# Swapping side chains on a nanobody against YjqA

The target is YjqA, an uncharacterized protein from Bacillus subtilis.

Target sequence: MGFIDGLLGNASTLSTAAVQEELAHILLEGEKVEAAFKLVRDLIVFTDKRLILVDKQGITGKKTEFQSIPYKSISRFSVETAGRFDLDSELKIWISGAELPAVSKQFKKDESIYDIQKVLAAVCM

Starting nanobody, numbered sequentially along the chain: EVQLLESGGGEVQPGGSLRLSCAASGFTFSNWDMHWYRQAPGKQREWVSTIDFRGSTSYAESVKGRFTISRDNAKNTLYLQMSSLRAEDTAVYYCAREIIVEGGRFVWGQGTLVTVKP

Folding the sequences together gives this model.
Amino acid sequence: MGFIDGLLGNASTLSTAAVQEELAHILLEGEKVEAAFKLVRDLIVFTDKRLILVDKQGITGKKTEFQSIPYKSISRFSVETAGRFDLDSELKIWISGAELPAVSKQFKKDESIYDIQKVLAAVCM
Amino acid sequence: EVQLLESGGGEVQPGGSLRLSCAASGFTFSNWDMHWYRQAPGKQREWVSTIDFRGSTSYAESVKGRFTISRDNAKNTLYLQMSSLRAEDTAVYYCAREIIVEGGRFVWGQGTLVTVKP
């Protein structure tokens, strides 16, 4: 189910069509990328089925992890800011049954966290 | 196969102008952020300018106000208009597209040489 209307999808910092093309080997037939956000070294991708986190790994950064989180497994998420004059923030996402966050991402002077949080709210409810 | 082919380099006097072109093929050009980089002799390749898929532009401080990046999506072509050229702008200029899922890796063209003669 595509929860993301054009307003939230337009908040993407990456072309969803470009991400669709590059993730073709990960996506199911018919799965559509609905929103995509580039962090410094990571991608946060929302499809009509799941959240995909693309994370650069390894000592040299040559390895890439594709972590899929079904929307139904997300139990809560949070946005934490350092203060009103500091644009740095942190997004945390928990999955069902886990005490510690499955995802913890920092945003340095990057307000896209608020658009990401709205997409999370839309797909989880 | 993704291919990028630069042209328009050459010799120019200080204060002169050049327009570089990059012909792109093998991907849907309009969907992608596009970049110019340059590499001076004996130096590391450095970022010059970016135009994103929406058309928003950014520039390295050393070229702001002198260089203009643009794109023609109908012709699958990226441009760099360079003016007020200086000796330190002498470099091989590269058109680049990032490989999105392997951040920090790029598809590069072969480059085009710009020489600003003293």

Every structure and outcome here is computed, with designs judged by scoring predicted interfaces rather than by measurement.

## CDR3 and CDR2

The first variant is R97Y/V101Y. The binder's R97 forms a salt bridge with target E22, while V101 hydrogen-bonds to E22 through its backbone and rests against target E22, L23 and F66. By the score, the variant is inferior to the start. It cannot be placed reliably, perhaps because a charge pair is gone or tyrosine crowds the valine's site.

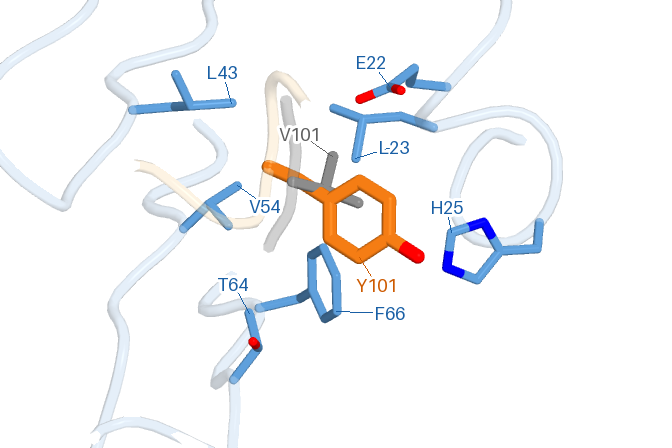
V101Y near target E22, L23 and F66, with the old side chain gray, the new one orange and target residues blue. Throughout, dashed lines are the polar contacts of just the one model drawn; only those that persist from model to model count as bonds in the text.

F53D/R54D/E98D/I99E also comes from the start. F53 lies against target L14 and S15, R54 bonds to the target backbone at N10 and S12, E98 pairs with target K38, and I99 grazes target E22. The result is far inferior, with no dependable binding geometry. Added negative charge plausibly suits this glutamate-bearing surface poorly.

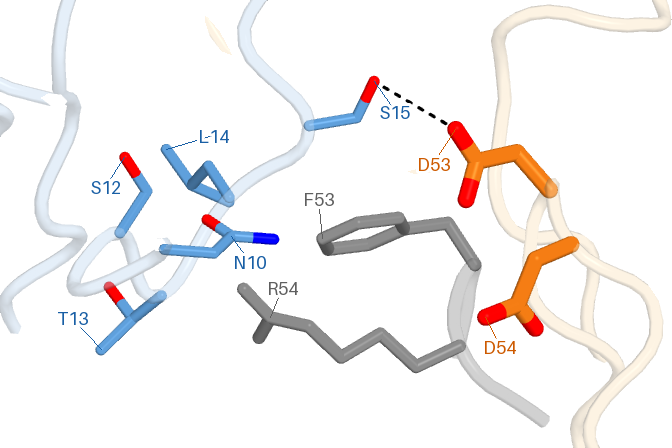
F53D/R54D beside target N10, S12, L14 and S15.

## The loops along the target helix

In N31Y/F53Y/V101I/R105E, the outgoing N31 touches target A17 and A18 and makes a backbone hydrogen bond to S15. F53 and V101 sit as before, and R105 has no stable partner. This variant is slightly superior by the score and becomes the working design.

Y31 keeps the asparagine's contacts and reaches target E21, which also gains hydrogen bonds from binder T28. Y53's packing narrows to target S15 and I101's to target F66, while R54 loses its bonds. Better coverage of the helix may outweigh those losses, though no single swap can be credited.

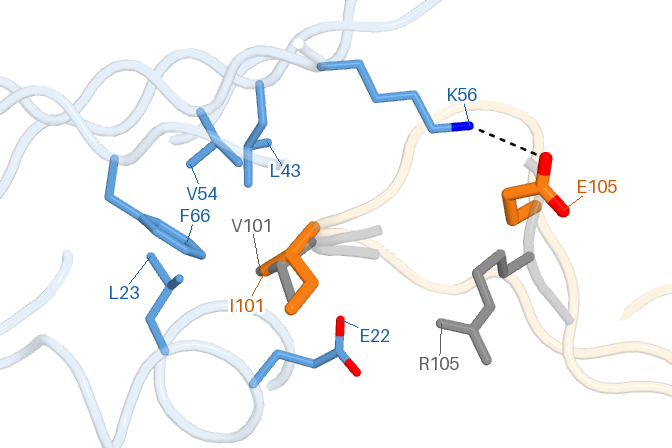
V101I/R105E with target E22, K56 and F66.

Next comes W32Y/R54L. W32 rests on target A18 and E22 and hydrogen-bonds to E21, while R54 now only brushes target N10. The pair scores as superior, and both swaps carry forward. Y32 keeps those contacts and adds packing against target E21, I101 settles against target E22, and L54 has no lasting partner. The smaller ring may fit the helix better, but its effect cannot be separated from removing the arginine.

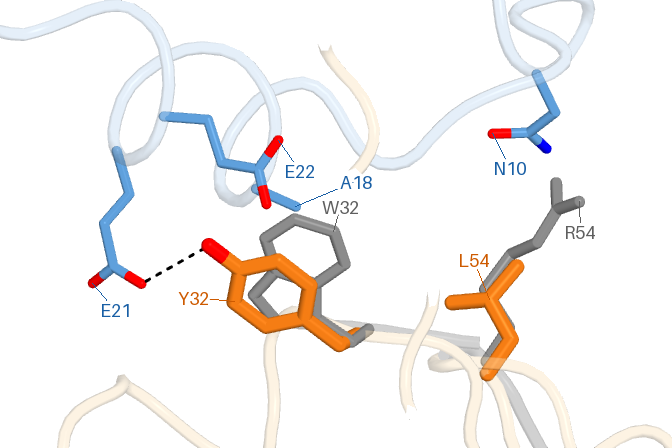
W32Y/R54L with target N10, A18, E21 and E22.

I100Y changes a residue that sits against target A18, E22 and L43, its backbone bonded to E22. It is superior to the working design and is kept. Y100 retains that bond and trades target L43 for L14. Elsewhere, Y32's packing on target E21 and G103's bond to target K56 disappear. This lone swap earns the credit, probably because the longer aromatic side chain spans the surface between the helix and L14.

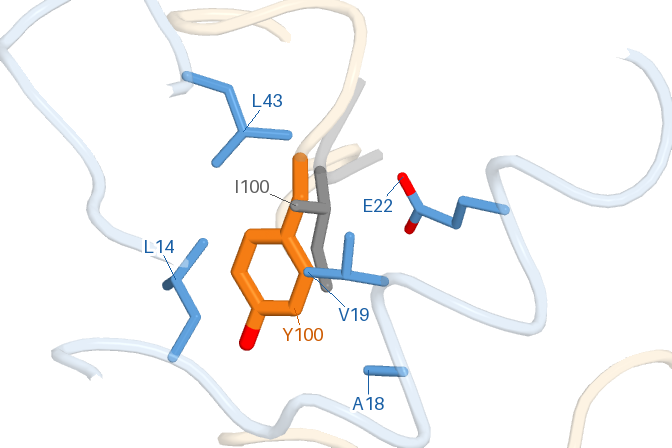
I100Y among target L14, A18, E22 and L43.

## Around target E22 and K38

R97L/G103Q replaces the arginine paired with target E22 and a glycine that skims target R41 and K56. The score puts it far below the working design. Q103 bonds to the target backbone at R41 and D42 and packs broadly there, but L97 makes no stable contact, and Y32 loses its hydrogen bonds to the helix. The new contacts apparently cannot make up for those bonds and the salt bridge.

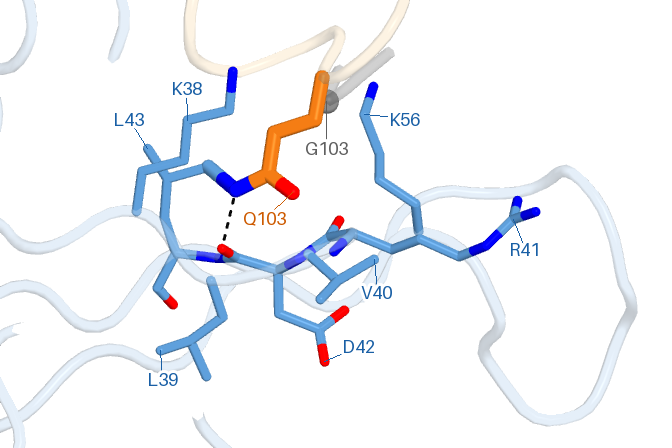
G103Q beside target R41, D42, L43 and K56.

T28R/E98D alters the threonine bonded to target E21 and the glutamate paired with target K38. It proves far inferior, and its placement is uncertain. Aspartate keeps the charge but may be too short to reach the lysine, while arginine may not fit where threonine does.

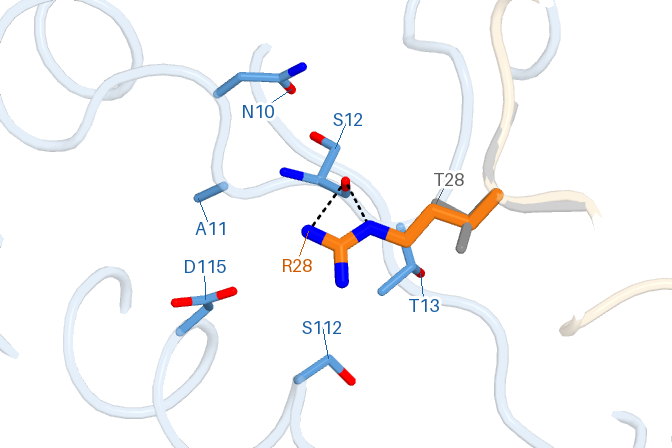
T28R near target N10, S12 and D115, with the old binder overlaid on the new pose.

With Y53N/E98Y/I99S/G103T, the affected contacts are Y53's with target S15, E98's salt bridge, and light touches from I99 and G103 on target E22 and on R41 and K56, respectively. This too is far inferior. Y98 still lies against target K38 but cannot pair with its charge, a likely cost. Y32's hydrogen bonds also vanish, despite I101 gaining contacts with target V54 and K56.

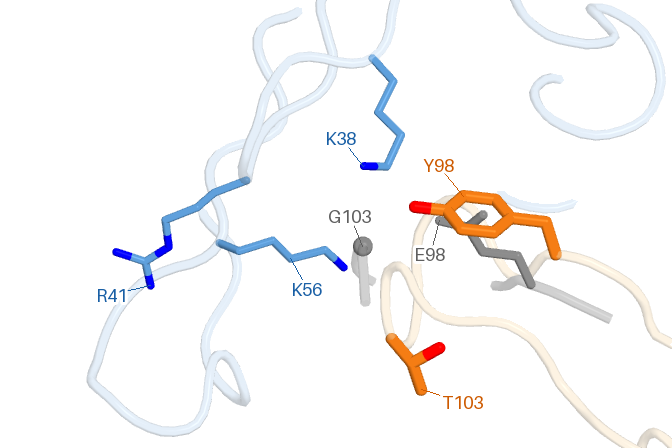
E98Y/G103T with target K38, R41 and K56.

## CDR1 and the middle of CDR3

Y31W enlarges the ring lying across target A17, A18 and E21. The score is essentially unchanged, so Y31 stays. W31 makes the same contacts, suggesting that either aromatic serves. Binder T28 loses its bonds to target E21, perhaps offset by G103 bonding to target K56 and Y53 reaching target L14.

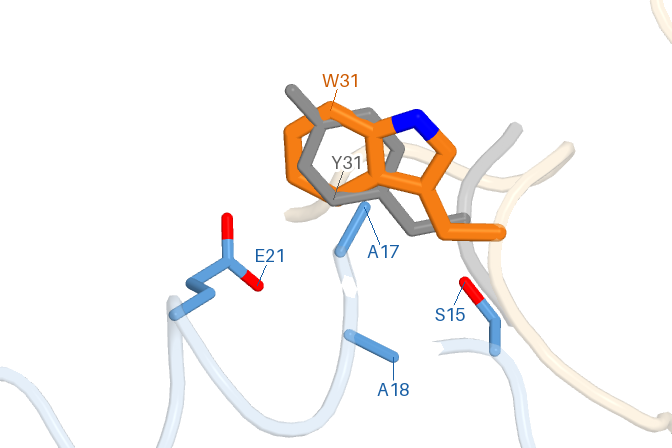
Y31W against target S15, A17, A18 and E21.

I99G/Y100K replaces an isoleucine that grazes target E22 and the tyrosine covering target L14, A18 and E22. By the score it is far inferior, and no trustworthy arrangement emerges. Lysine lacks the ring's flat packing surface, and glycine may loosen the loop.

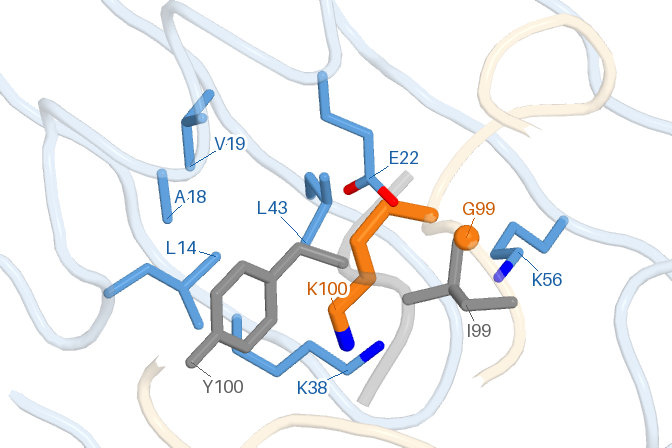
I99G/Y100K near target L14, A18 and E22.

F27N/T28R/Y100K/G103W combines that same swap at 100 with changes to F27 and T28, which respectively brush and bond to target E21, and to G103 near target R41. The outcome is again far inferior. With the docking unresolved, contacts cannot explain it, though both basic swaps have already appeared in inferior variants.

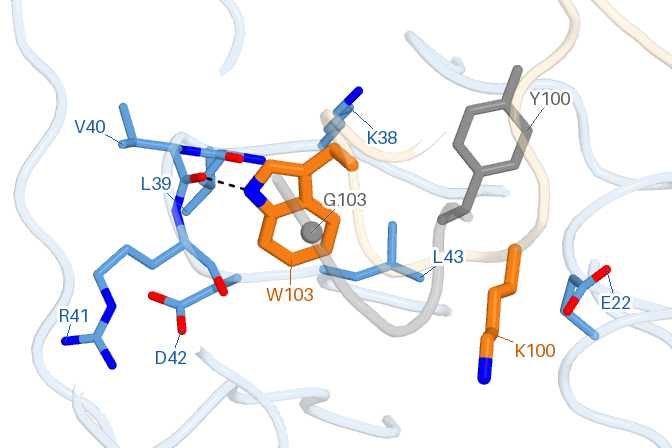
Y100K/G103W with target E22, K38, R41 and L43.

Y31N/Y53D/Y100I/I101V restores three starting residues along the helix and the target F66 patch, and puts aspartate where Y53 meets target S15. It scores as far inferior, without a reliable placement. Removing three rings at once probably strips away too much packing, and the new charge may contribute.

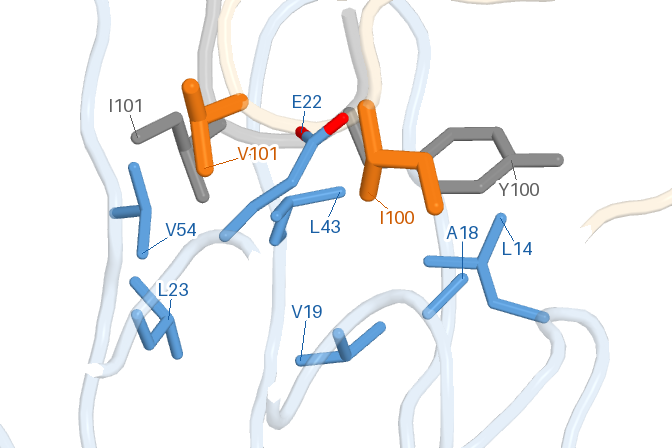
Y100I/I101V among target L14, A18, E22 and L23.

T28K/R97Y/I101Q/G103Q changes the binder's partners for target E21, E22 and F66, plus the glycine near target K56. This variant is far inferior as well. Its contacts are uncertain, but it removes the arginine of a salt bridge and offers a polar amide to a hydrophobic patch, either of which could hurt.

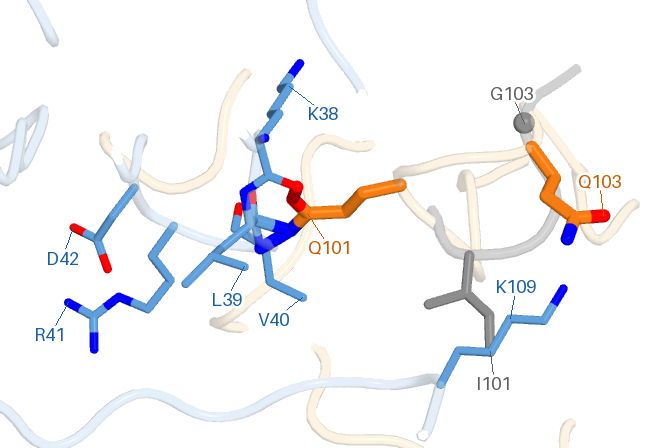
I101Q/G103Q near target K38, V40 and R41, with the old binder superimposed on the new pose.

In Y31K/E98A/Y100T/E102F, both tyrosines cover the helix, E98 pairs with target K38, and E102 lightly touches target K56 and T64. The score is far inferior and the complex poorly defined. Losing two rings and a charge pair is a plausible cause, which leaves F102's own effect unknown.

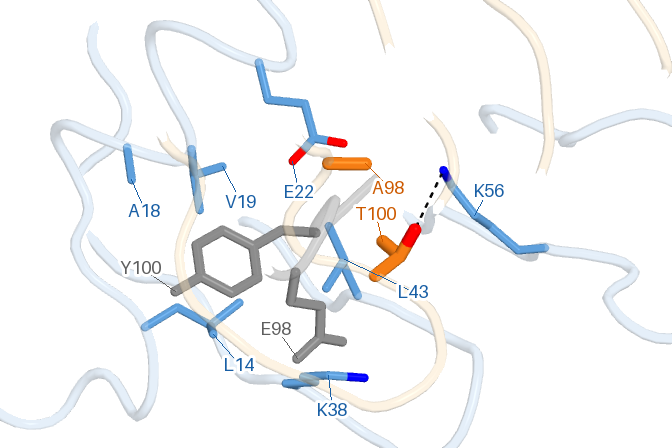
E98A/Y100T with target L14, A18, E22 and K38.

## Position 31 and the interface edges

F27Q/Y31I/I101H/E105N swaps two peripheral residues, near target E21 and K56, together with Y31 on the helix and I101 on target L23 and F66. It comes out far inferior, with no convincing pose. The changes at 31 and 101 are the likelier culprits, since those residues do more packing.

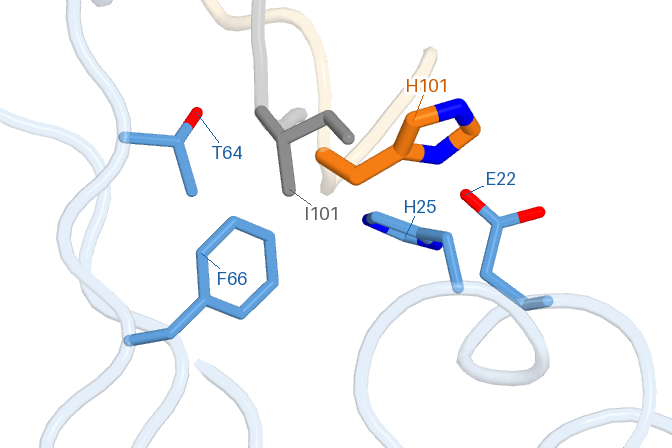
I101H near target E22, H25 and F66, with the old binder laid over the new pose.

Y31N/L54D/I99E/E105R again changes the ring over target A17 and A18. Of the others, L54 has no stable contact, and I99 and E105 graze target E22 and K56. The variant is far inferior by the score and cannot be positioned with confidence. Besides the lost ring, glutamate at 99 may repel target E22.

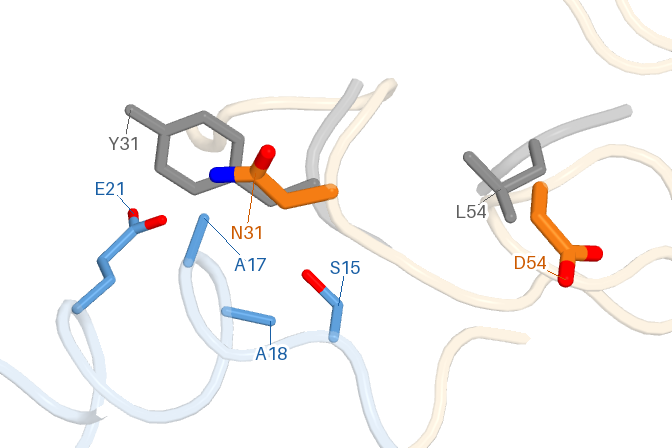
Y31N/L54D with target S15, A17, A18 and E21.

Y31S/Y53T puts small hydroxyl side chains in place of the rings covering target S15, A17, A18 and E21. It is inferior to the working design. S31 reaches only target A18, T53 makes no steady contact, and binder Y32 loses its bond to target E21. A hydroxyl alone seems a poor substitute for tyrosine's bulk.

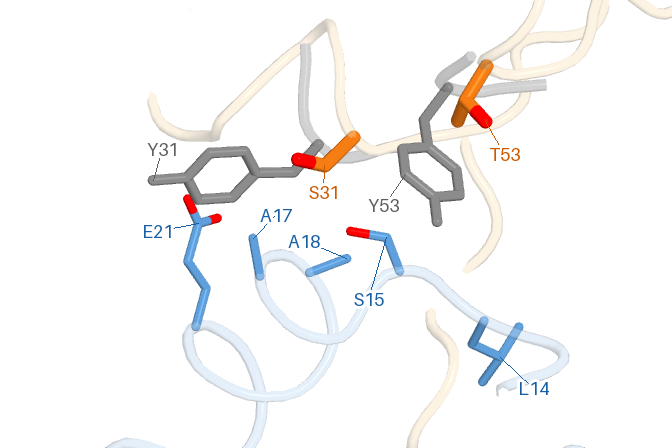
Y31S/Y53T beside target S15, A17, A18 and E21.

## The whole interface

The best design carries N31Y/W32Y/F53Y/R54L/I100Y/V101I/R105E. It is far superior to the start by the score, and its predicted interface is moderately confident.

Final sequence: EVQLLESGGGEVQPGGSLRLSCAASGFTFSYYDMHWYRQAPGKQREWVSTIDYLGSTSYAESVKGRFTISRDNAKNTLYLQMSSLRAEDTAVYYCAREIYIEGGEFVWGQGTLVTVKP

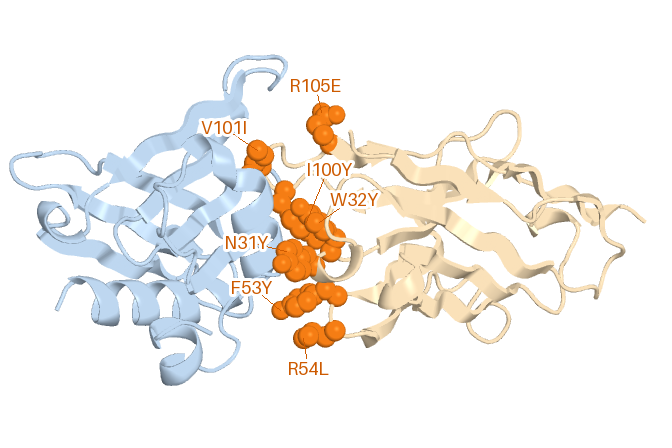
The final complex, with the target pale blue, the binder pale orange and side chains that differ from the start as orange spheres.

The predictions favor aromatic cover over the target's A17 to E22 helix segment and the adjoining L14 and S15. Tyrosine at binder position 100 has the clearest support, and position 31 accepts tyrosine or tryptophan. Y32 and Y53 extend that cover, while a modest aliphatic residue at 101 suits target L23 and F66, though these preferences rest on combined swaps.

Around this packing, the models favor binder T28 and Y32 hydrogen-bonding to target E21, R97 paired with target E22, and E98 paired with target K38. Every variant replacing R97 or E98 is inferior, although none changes either alone. The predictions also argue against small or charged replacements for the rings, polar residues at 101, acids at 53, 54 or 99, and giving up a salt bridge for extra contacts at the edge.